Scientist: What surface does this nanobody cover on its target, a DnaA-like protein from Dysgonomonas?

The target sequence is MLEDKILKPQLTDLQHIPMLYDWHKSIASEIKDFPDKDSTEYKQVFLFCILILYCPRALTDDFMIRGLRQHLAILFNLSPSHISNLIKNISFYYKKYSKFRNDCDTVLAEIQFRIEKRILELIQRK

The starting nanobody is QVQLVESGGGLVQAGGSLRLSCAASGFTVSGYSMAWFRRAPGKEREFVAYIYATGGRTEYTDSVKGRFTISRDHAKNTVSLQMNSLRPEDTAVYYCAKIEWIGGRYYSYWGQGTRVTVSA

Predicted complex (target, then binder):
């Protein structure tokens, strides 16, 4: 599923990342049995979404866009190397663990809906 | 190569119905947000209906809510606009559009349009 498509980044402005994390927290609070907010898995669901939105190549390649790792490090108060360690297993977890995959898919879909709704509101005003 | 071909337009009396169809090639409609826009004579193109890539959610401009329905058919790779209770002010060329989000910007890819004329 993920590997069967050519994925293009949907966002470039890294300054939106804190807002996206606020959305993640709101969405996560509505999902049954979602990982605890202090857990590694909680962060990894969000990191999956951010990689799809900003840098989908990072899920398949040893690649990262300029500044993304640093923004995520600041957001979580972690080192850039810790962010890299969290990221390296995400693709494997997504393929292997159905609960992680379902949580990722649910959160990503809702974030994408909110992004499209904001842009659609701009289309409607014209 | 992305291609969109609209059909189903024509002349209809006020209160009547039409179903517009948009055949897509070069991409799968279920993977993208799709939209209908219209351009009335002497006016700018305006938004009509939108179907989100995820979850099948839809949005409509206020003047068509409750009268128009956007849908897609994965098997036929088409998007449709069912237009009921048509009014003379619905007279326009209707365009199907593919909506793509790249790099924080959206791009729209358009068909050539199909003409709808609603007579009093």
């Amino acid at each position: 599923m993920l590997e069967d498509k050519i994925l293009k980044p949907q966002l470039t402005d890294l300054q939106h990342i804190p807002m996206l994390y606020d959305w993640h927290k709101s969405i996560a609070s509505e999902i049954k049995d979602f990982p605890d907010k202090d857990s590694t898995e909680y962060k990894q669901v969000f990191l999956f979404c951010i990689l799809i939105l900003y840098c989908p190549r990072a899920l398949t390649d040893d690649f990262m866009i300029r500044g993304l790792r640093q923004h995520l490090a600041i957001l979580f108060n972690l080192s850039p190397s810790h962010i890299s360690n969290l990221i390296k297993n995400i693709s494997f977890y997504y393929k292997k663990y159905s609960k992680f995959r379902n949580d990722c898919d649910t959160v990503l879909a809702e974030i994408q809906f909110r992004i499209e709704k904001r842009i659609l509101e701009l289309i409607q005003r014209k | 190569q992305v291609q969109l071909v609209e059909s189903g337009g024509g002349l209809v009396q006020a209160g009547g119905s039409l179903r517009l169809s948009c055949a897509a090639s070069g991409f799968t409609v279920s993977g993208y947000s799709m939209a209908w826009f219209r351009r009335a004579p002497g006016k700018e193109r305006e938004f009509v209906a939108y179907i989100y890539a995820t979850g099948g959610r839809t949005e409509y401009t206020d003047s068509v809510k409750g009268r128009f329905t956007i849908s897609r058919d994965h098997a036929k790779n088409t998007v449709s606009l069912q237009m009921n209770s048509l009014r003379p002010e619905d007279t326009a060329v209707y365009y199907c559009a593919k909506i793509e989000w790249i790099g924080g910007r959206y791009y729209s890819y358009w068909g050539q349009g199909t003409r709808v004329t609603v007579s009093a």

Colleague: It covers one face of a helix near the target's C-terminus, where hydrophobic and charged side chains mix, and a neighbouring stretch near the N-terminus. Every structure and binding outcome here is a computed prediction, not a measurement. Residues are numbered sequentially along each chain, without an antibody scheme, and each design is compared with its parent, the best so far.

Scientist: Does the S33->Y + R57->I design hold the target more tightly?

Colleague: Seemingly not; its predicted grip loosens greatly. In the parent, S33 in CDR1 hydrogen-bonds to target E116, while R57 in CDR2 forms a salt bridge with target E110 and rests against F113. Tyrosine may crowd the first site, and isoleucine cannot pair with a charge, but no reliable pose emerges to confirm either idea.

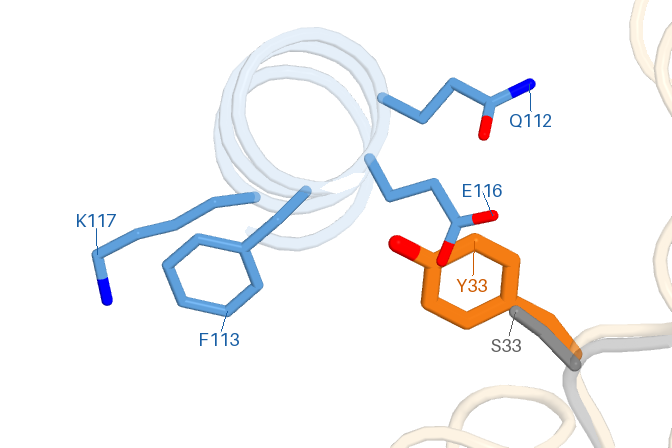
S33->Y, laid onto the parent's pose near target Q112, F113, E116 and K117, with the old side chain gray, the new one orange and target residues blue. The close-ups each come from a single predicted structure, whose polar contacts are dashed; some don't hold up in repeat predictions, and the text doesn't count them.

Scientist: What is the expected outcome of T54->Y + W101->M?

Colleague: Probably improved binding, so this becomes the parent. In CDR2, T54 touches only target A109, whereas tyrosine also reaches Q112, F113 and E116 and hydrogen-bonds to Q10. In CDR3, methionine keeps tryptophan's contacts with target Q10 and I119, trading E116 for I115. Tyrosine plausibly helps by bridging helix and loop, though the two effects cannot be separated.

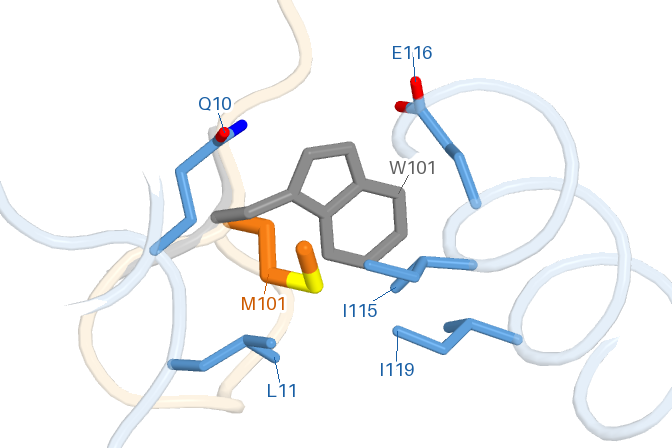
W101->M beside target Q10, I115, E116 and I119.

Scientist: After M101->I + S108->E, does the binder attach better?

Colleague: Yes, it is predicted to attach better, and both CDR3 swaps carry forward. Isoleucine keeps target I119, gives up Q10 and I115, and picks up E116. Its compact, branched shape may fit more snugly. Neither residue at binder position 108 touches the target consistently, so the contacts leave the gain largely unexplained.

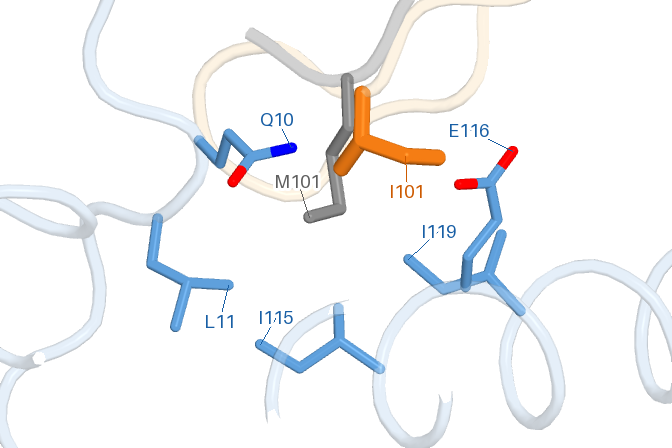
M101->I beside target Q10, I115, E116 and I119.

Scientist: Does G31->R + G103->H give better affinity than the parent has?

Colleague: Yes, better predicted affinity, making this the new parent. In CDR1, glycine's backbone hydrogen bond to target K5 gives way to a bond from arginine to the backbone of target I6. In CDR3, histidine retains the backbone bonds to target P9 and Q10 and adds packing against P9 and T12. Binder Y32 also gains target L7, and binder I101 regains Q10. Together, the swaps may secure the N-terminal loop.

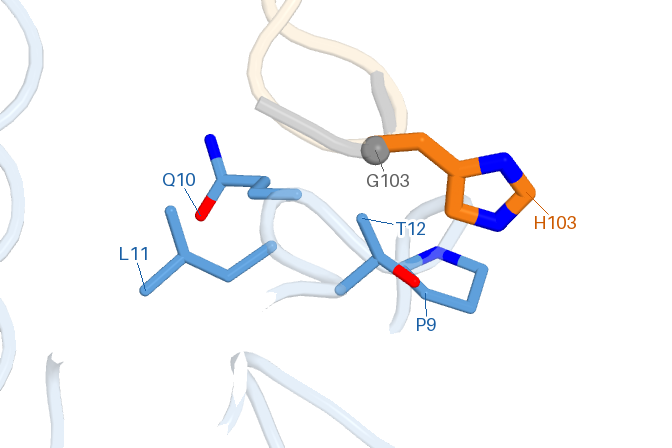
G103->H beside target P9, Q10, L11 and T12.

Scientist: Does Y50->R + Y52->I tighten the hold?

Colleague: Seemingly not; the modelled grip is far looser. In CDR2, Y50 hydrogen-bonds to target E116 and lies against it and L120, while Y52 covers target F113, E116, K117 and L120. Arginine makes only a salt bridge to E116, and isoleucine keeps only F113. The charge pair apparently cannot replace two rings lying across the helix.

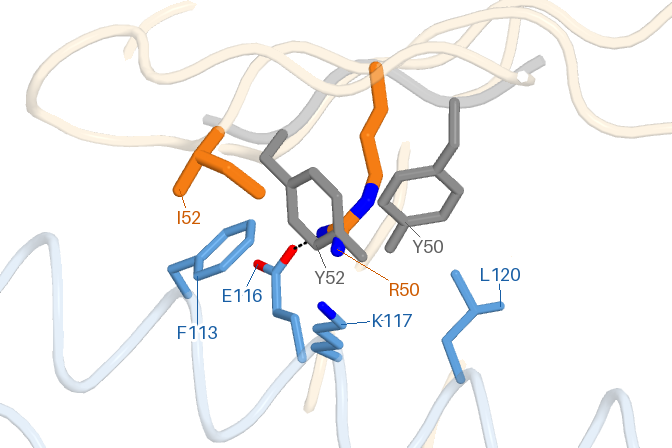
Y50->R + Y52->I beside target F113, E116, K117 and L120.

Scientist: What should we expect from Y54->R + Y106->S?

Colleague: Probably much weaker binding. Y54's broad packing and its hydrogen bonds, to target Q10 and E116 in this parent, shrink to arginine's bond with Q112. In CDR3, Y106 covers target I119, L120 and I123, whereas serine only grazes the isoleucines. It is likely too small and polar for that hydrophobic patch.

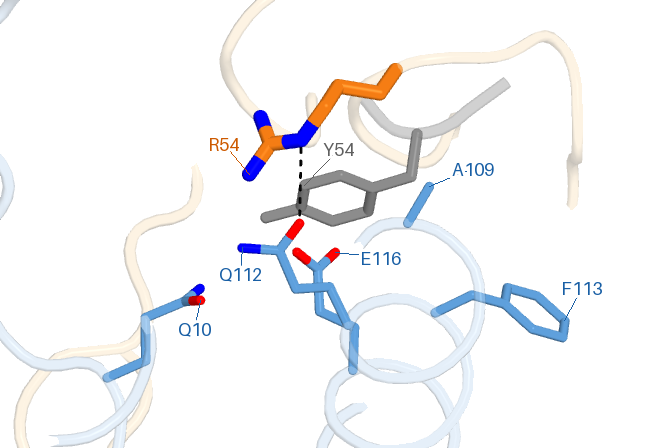
Y54->R beside target Q10, A109, Q112, F113 and E116.

Scientist: With Y52->W + I101->T, does it attach better?

Colleague: No, it is predicted to attach far less well. Tryptophan keeps tyrosine's contacts except target K117, which also loses its salt bridge to binder E59. Threonine retains target Q10 and I119 but drops E116. The bulkier ring may disturb its neighbours, and polar threonine may suit I119 less well.

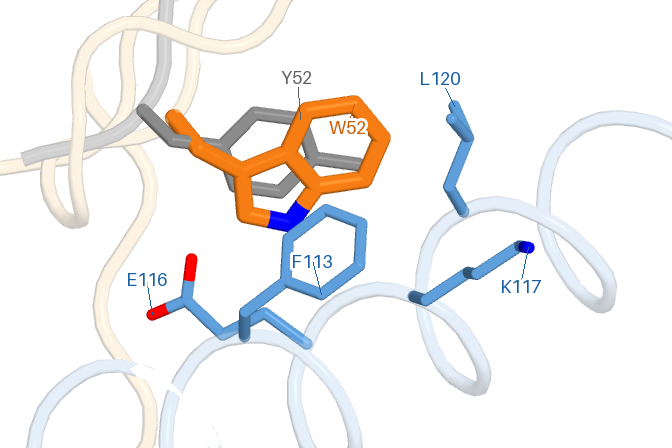
Y52->W beside target F113, E116, K117 and L120.

Scientist: Does R31->G + Y52->F improve on the parent's affinity?

Colleague: No, computed affinity is poorer. Glycine loses the bond to target I6 and merely brushes K5. Phenylalanine keeps target F113, E116 and K117 but loses L120, and binder Y32 parts from target L7. The cost could come from the loop, the helix or both.

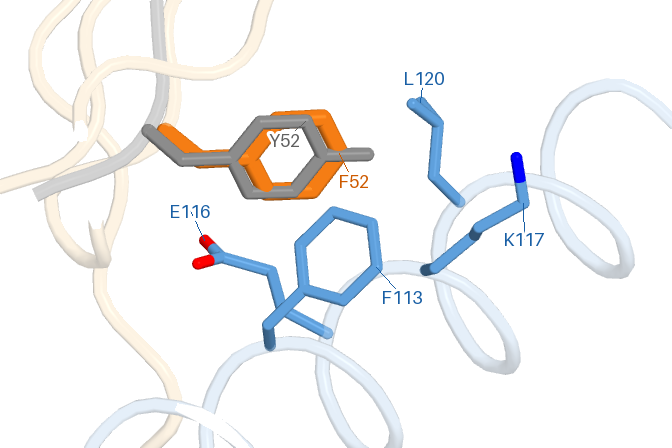
Y52->F beside target F113, E116, K117 and L120.

Scientist: Does the I101->T + G104->R design grip more firmly?

Colleague: Seemingly not; its predicted grip weakens sharply. The parent's I101 sits against target Q10, E116 and I119, and its G104 bonds backbone to backbone with Q10. Glycine may permit a close approach that arginine obstructs, but the new pose is too uncertain to tell.

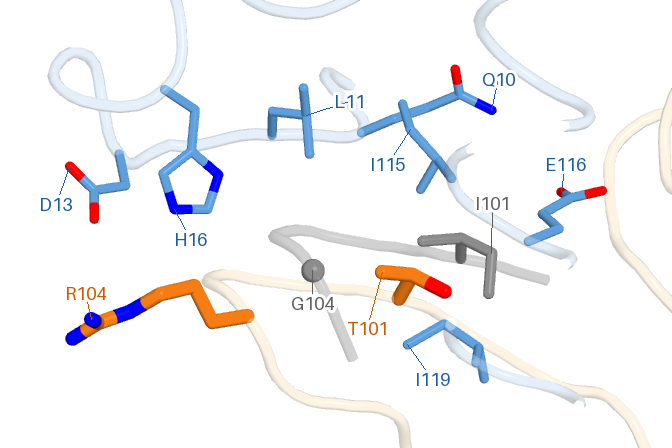
I101->T + G104->R beside target Q10, D13, H16, E116 and I119.

Scientist: What is the expected result of Y32->I + S33->Q?

Colleague: Probably greatly diminished binding. Binder Y32 leans on target L7, while isoleucine finds no lasting partner. Glutamine touches target E116 but lacks serine's hydrogen bond. Both designs that enlarge position 33 fare badly, suggesting limited room, although each includes another swap.

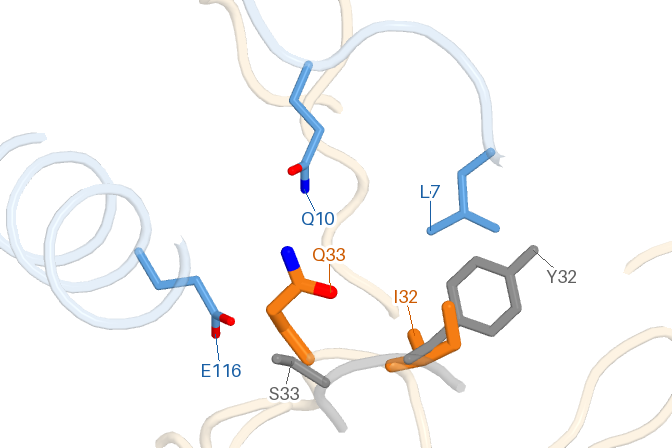
Y32->I + S33->Q beside target L7, Q10 and E116.

Scientist: After Y54->F + I101->P, is attachment better?

Colleague: No, predicted attachment is far worse, with no dependable pose. Phenylalanine lacks the hydroxyl that Y54 offers to target Q10 and E116. Proline replaces the isoleucine lying against target I119 and restricts the backbone, possibly distorting CDR3.

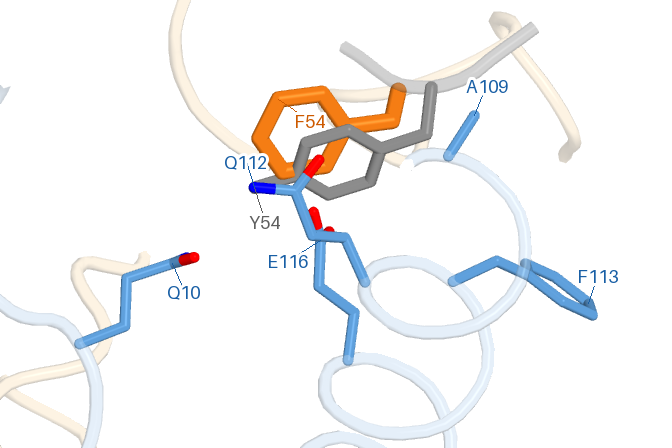
Y54->F beside target Q10, A109, Q112, F113 and E116.

Scientist: Does Y50->M + Y52->R raise affinity above the parent's?

Colleague: No, modelled affinity is far poorer, and the new contacts cannot be placed with confidence. Both rings over target E116 and L120 are gone. Methionine is a poor substitute for a hydrogen-bonding tyrosine, and arginine may be repelled by target K117.

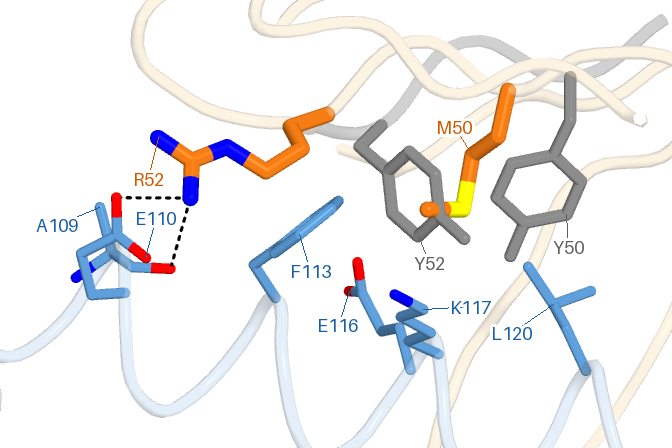
Y50->M + Y52->R beside target F113, E116, K117 and L120.

Scientist: Does the Y52->F + Y54->I design hold on more tightly?

Colleague: Seemingly not; the computed grip loosens greatly. Phenylalanine keeps Y52's packing partners here, but isoleucine reaches only target A109 and Q112, losing Q10, F113 and E116. That points toward position 54, without excluding a cost at 52.

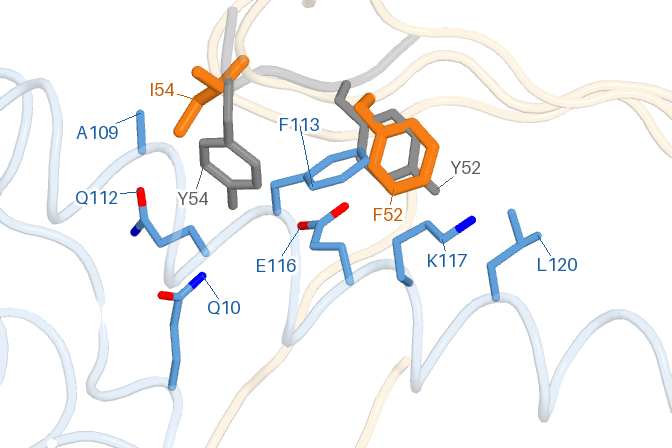
Y52->F + Y54->I beside target Q10, A109, Q112, F113, E116 and L120.

Scientist: What outcome is expected for Y52->F + I101->T?

Colleague: Probably much weaker binding. Phenylalanine again keeps its partners, and threonine replaces packing against target E116 with a hydrogen bond. Meanwhile, binder Y54 loses its bond to E116, and binder Y106 loses target L120. These modest shifts hardly explain so large a drop. Every design with T101 fares far worse, hinting that this position prefers a nonpolar side chain.

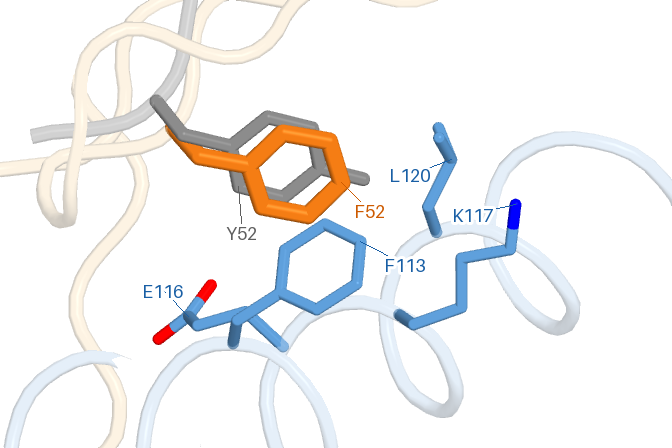
Y52->F beside target F113, E116, K117 and L120.

Scientist: Does R31->T + Y54->T offer better affinity?

Colleague: No, poorer predicted affinity. Binder T31 loses the bond to target I6 and only skims K5. Binder T54 keeps target A109 and Q112 but loses Q10, F113 and E116. Threonine seems too short at both sites.

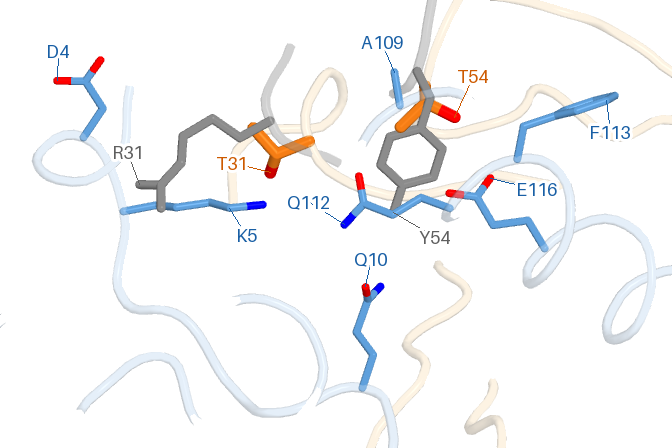
R31->T + Y54->T beside target K5, Q10, A109, Q112, F113 and E116.

Scientist: Which design ranks highest overall?

Colleague: The one carrying G31->R + T54->Y + W101->I + G103->H + S108->E. It is predicted to bind far better than the start, with a confidently modelled interface.

Its sequence is QVQLVESGGGLVQAGGSLRLSCAASGFTVSRYSMAWFRRAPGKEREFVAYIYAYGGRTEYTDSVKGRFTISRDHAKNTVSLQMNSLRPEDTAVYYCAKIEIIHGRYYEYWGQGTRVTVSA

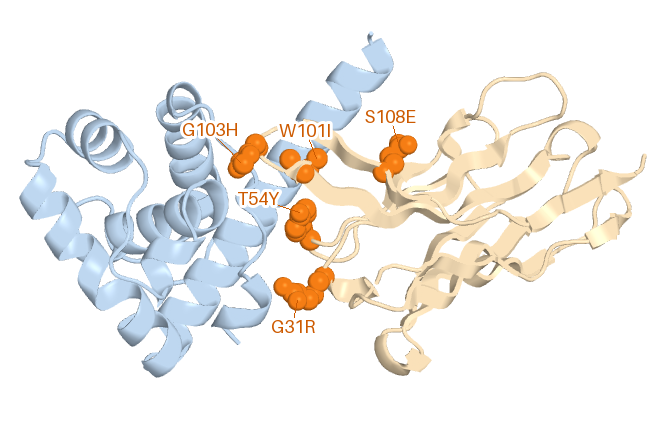
The final complex, with the target pale blue, the binder pale orange and side chains that differ from the start as orange spheres.

Scientist: What does this target want from a binder?

Colleague: Along the helix, the predictions favor tyrosines at binder positions 50, 52, 54 and 106, covering target F113, I119, L120 and I123. Binder S33, Y50 and Y54 hydrogen-bond to target E116, while binder R57 and E59 pair with target E110 and K117. Position 101 seems to suit a compact hydrophobic side chain such as isoleucine. Along the target's loop, the predictions favor the reach of binder R31, packing from Y32 and H103, and backbone pairing through H103 and G104.

They argue against removing those rings or their hydroxyls, enlarging position 33 or 104, and placing threonine or proline at 101. Since the swaps all come in pairs, each single-position preference remains an inference.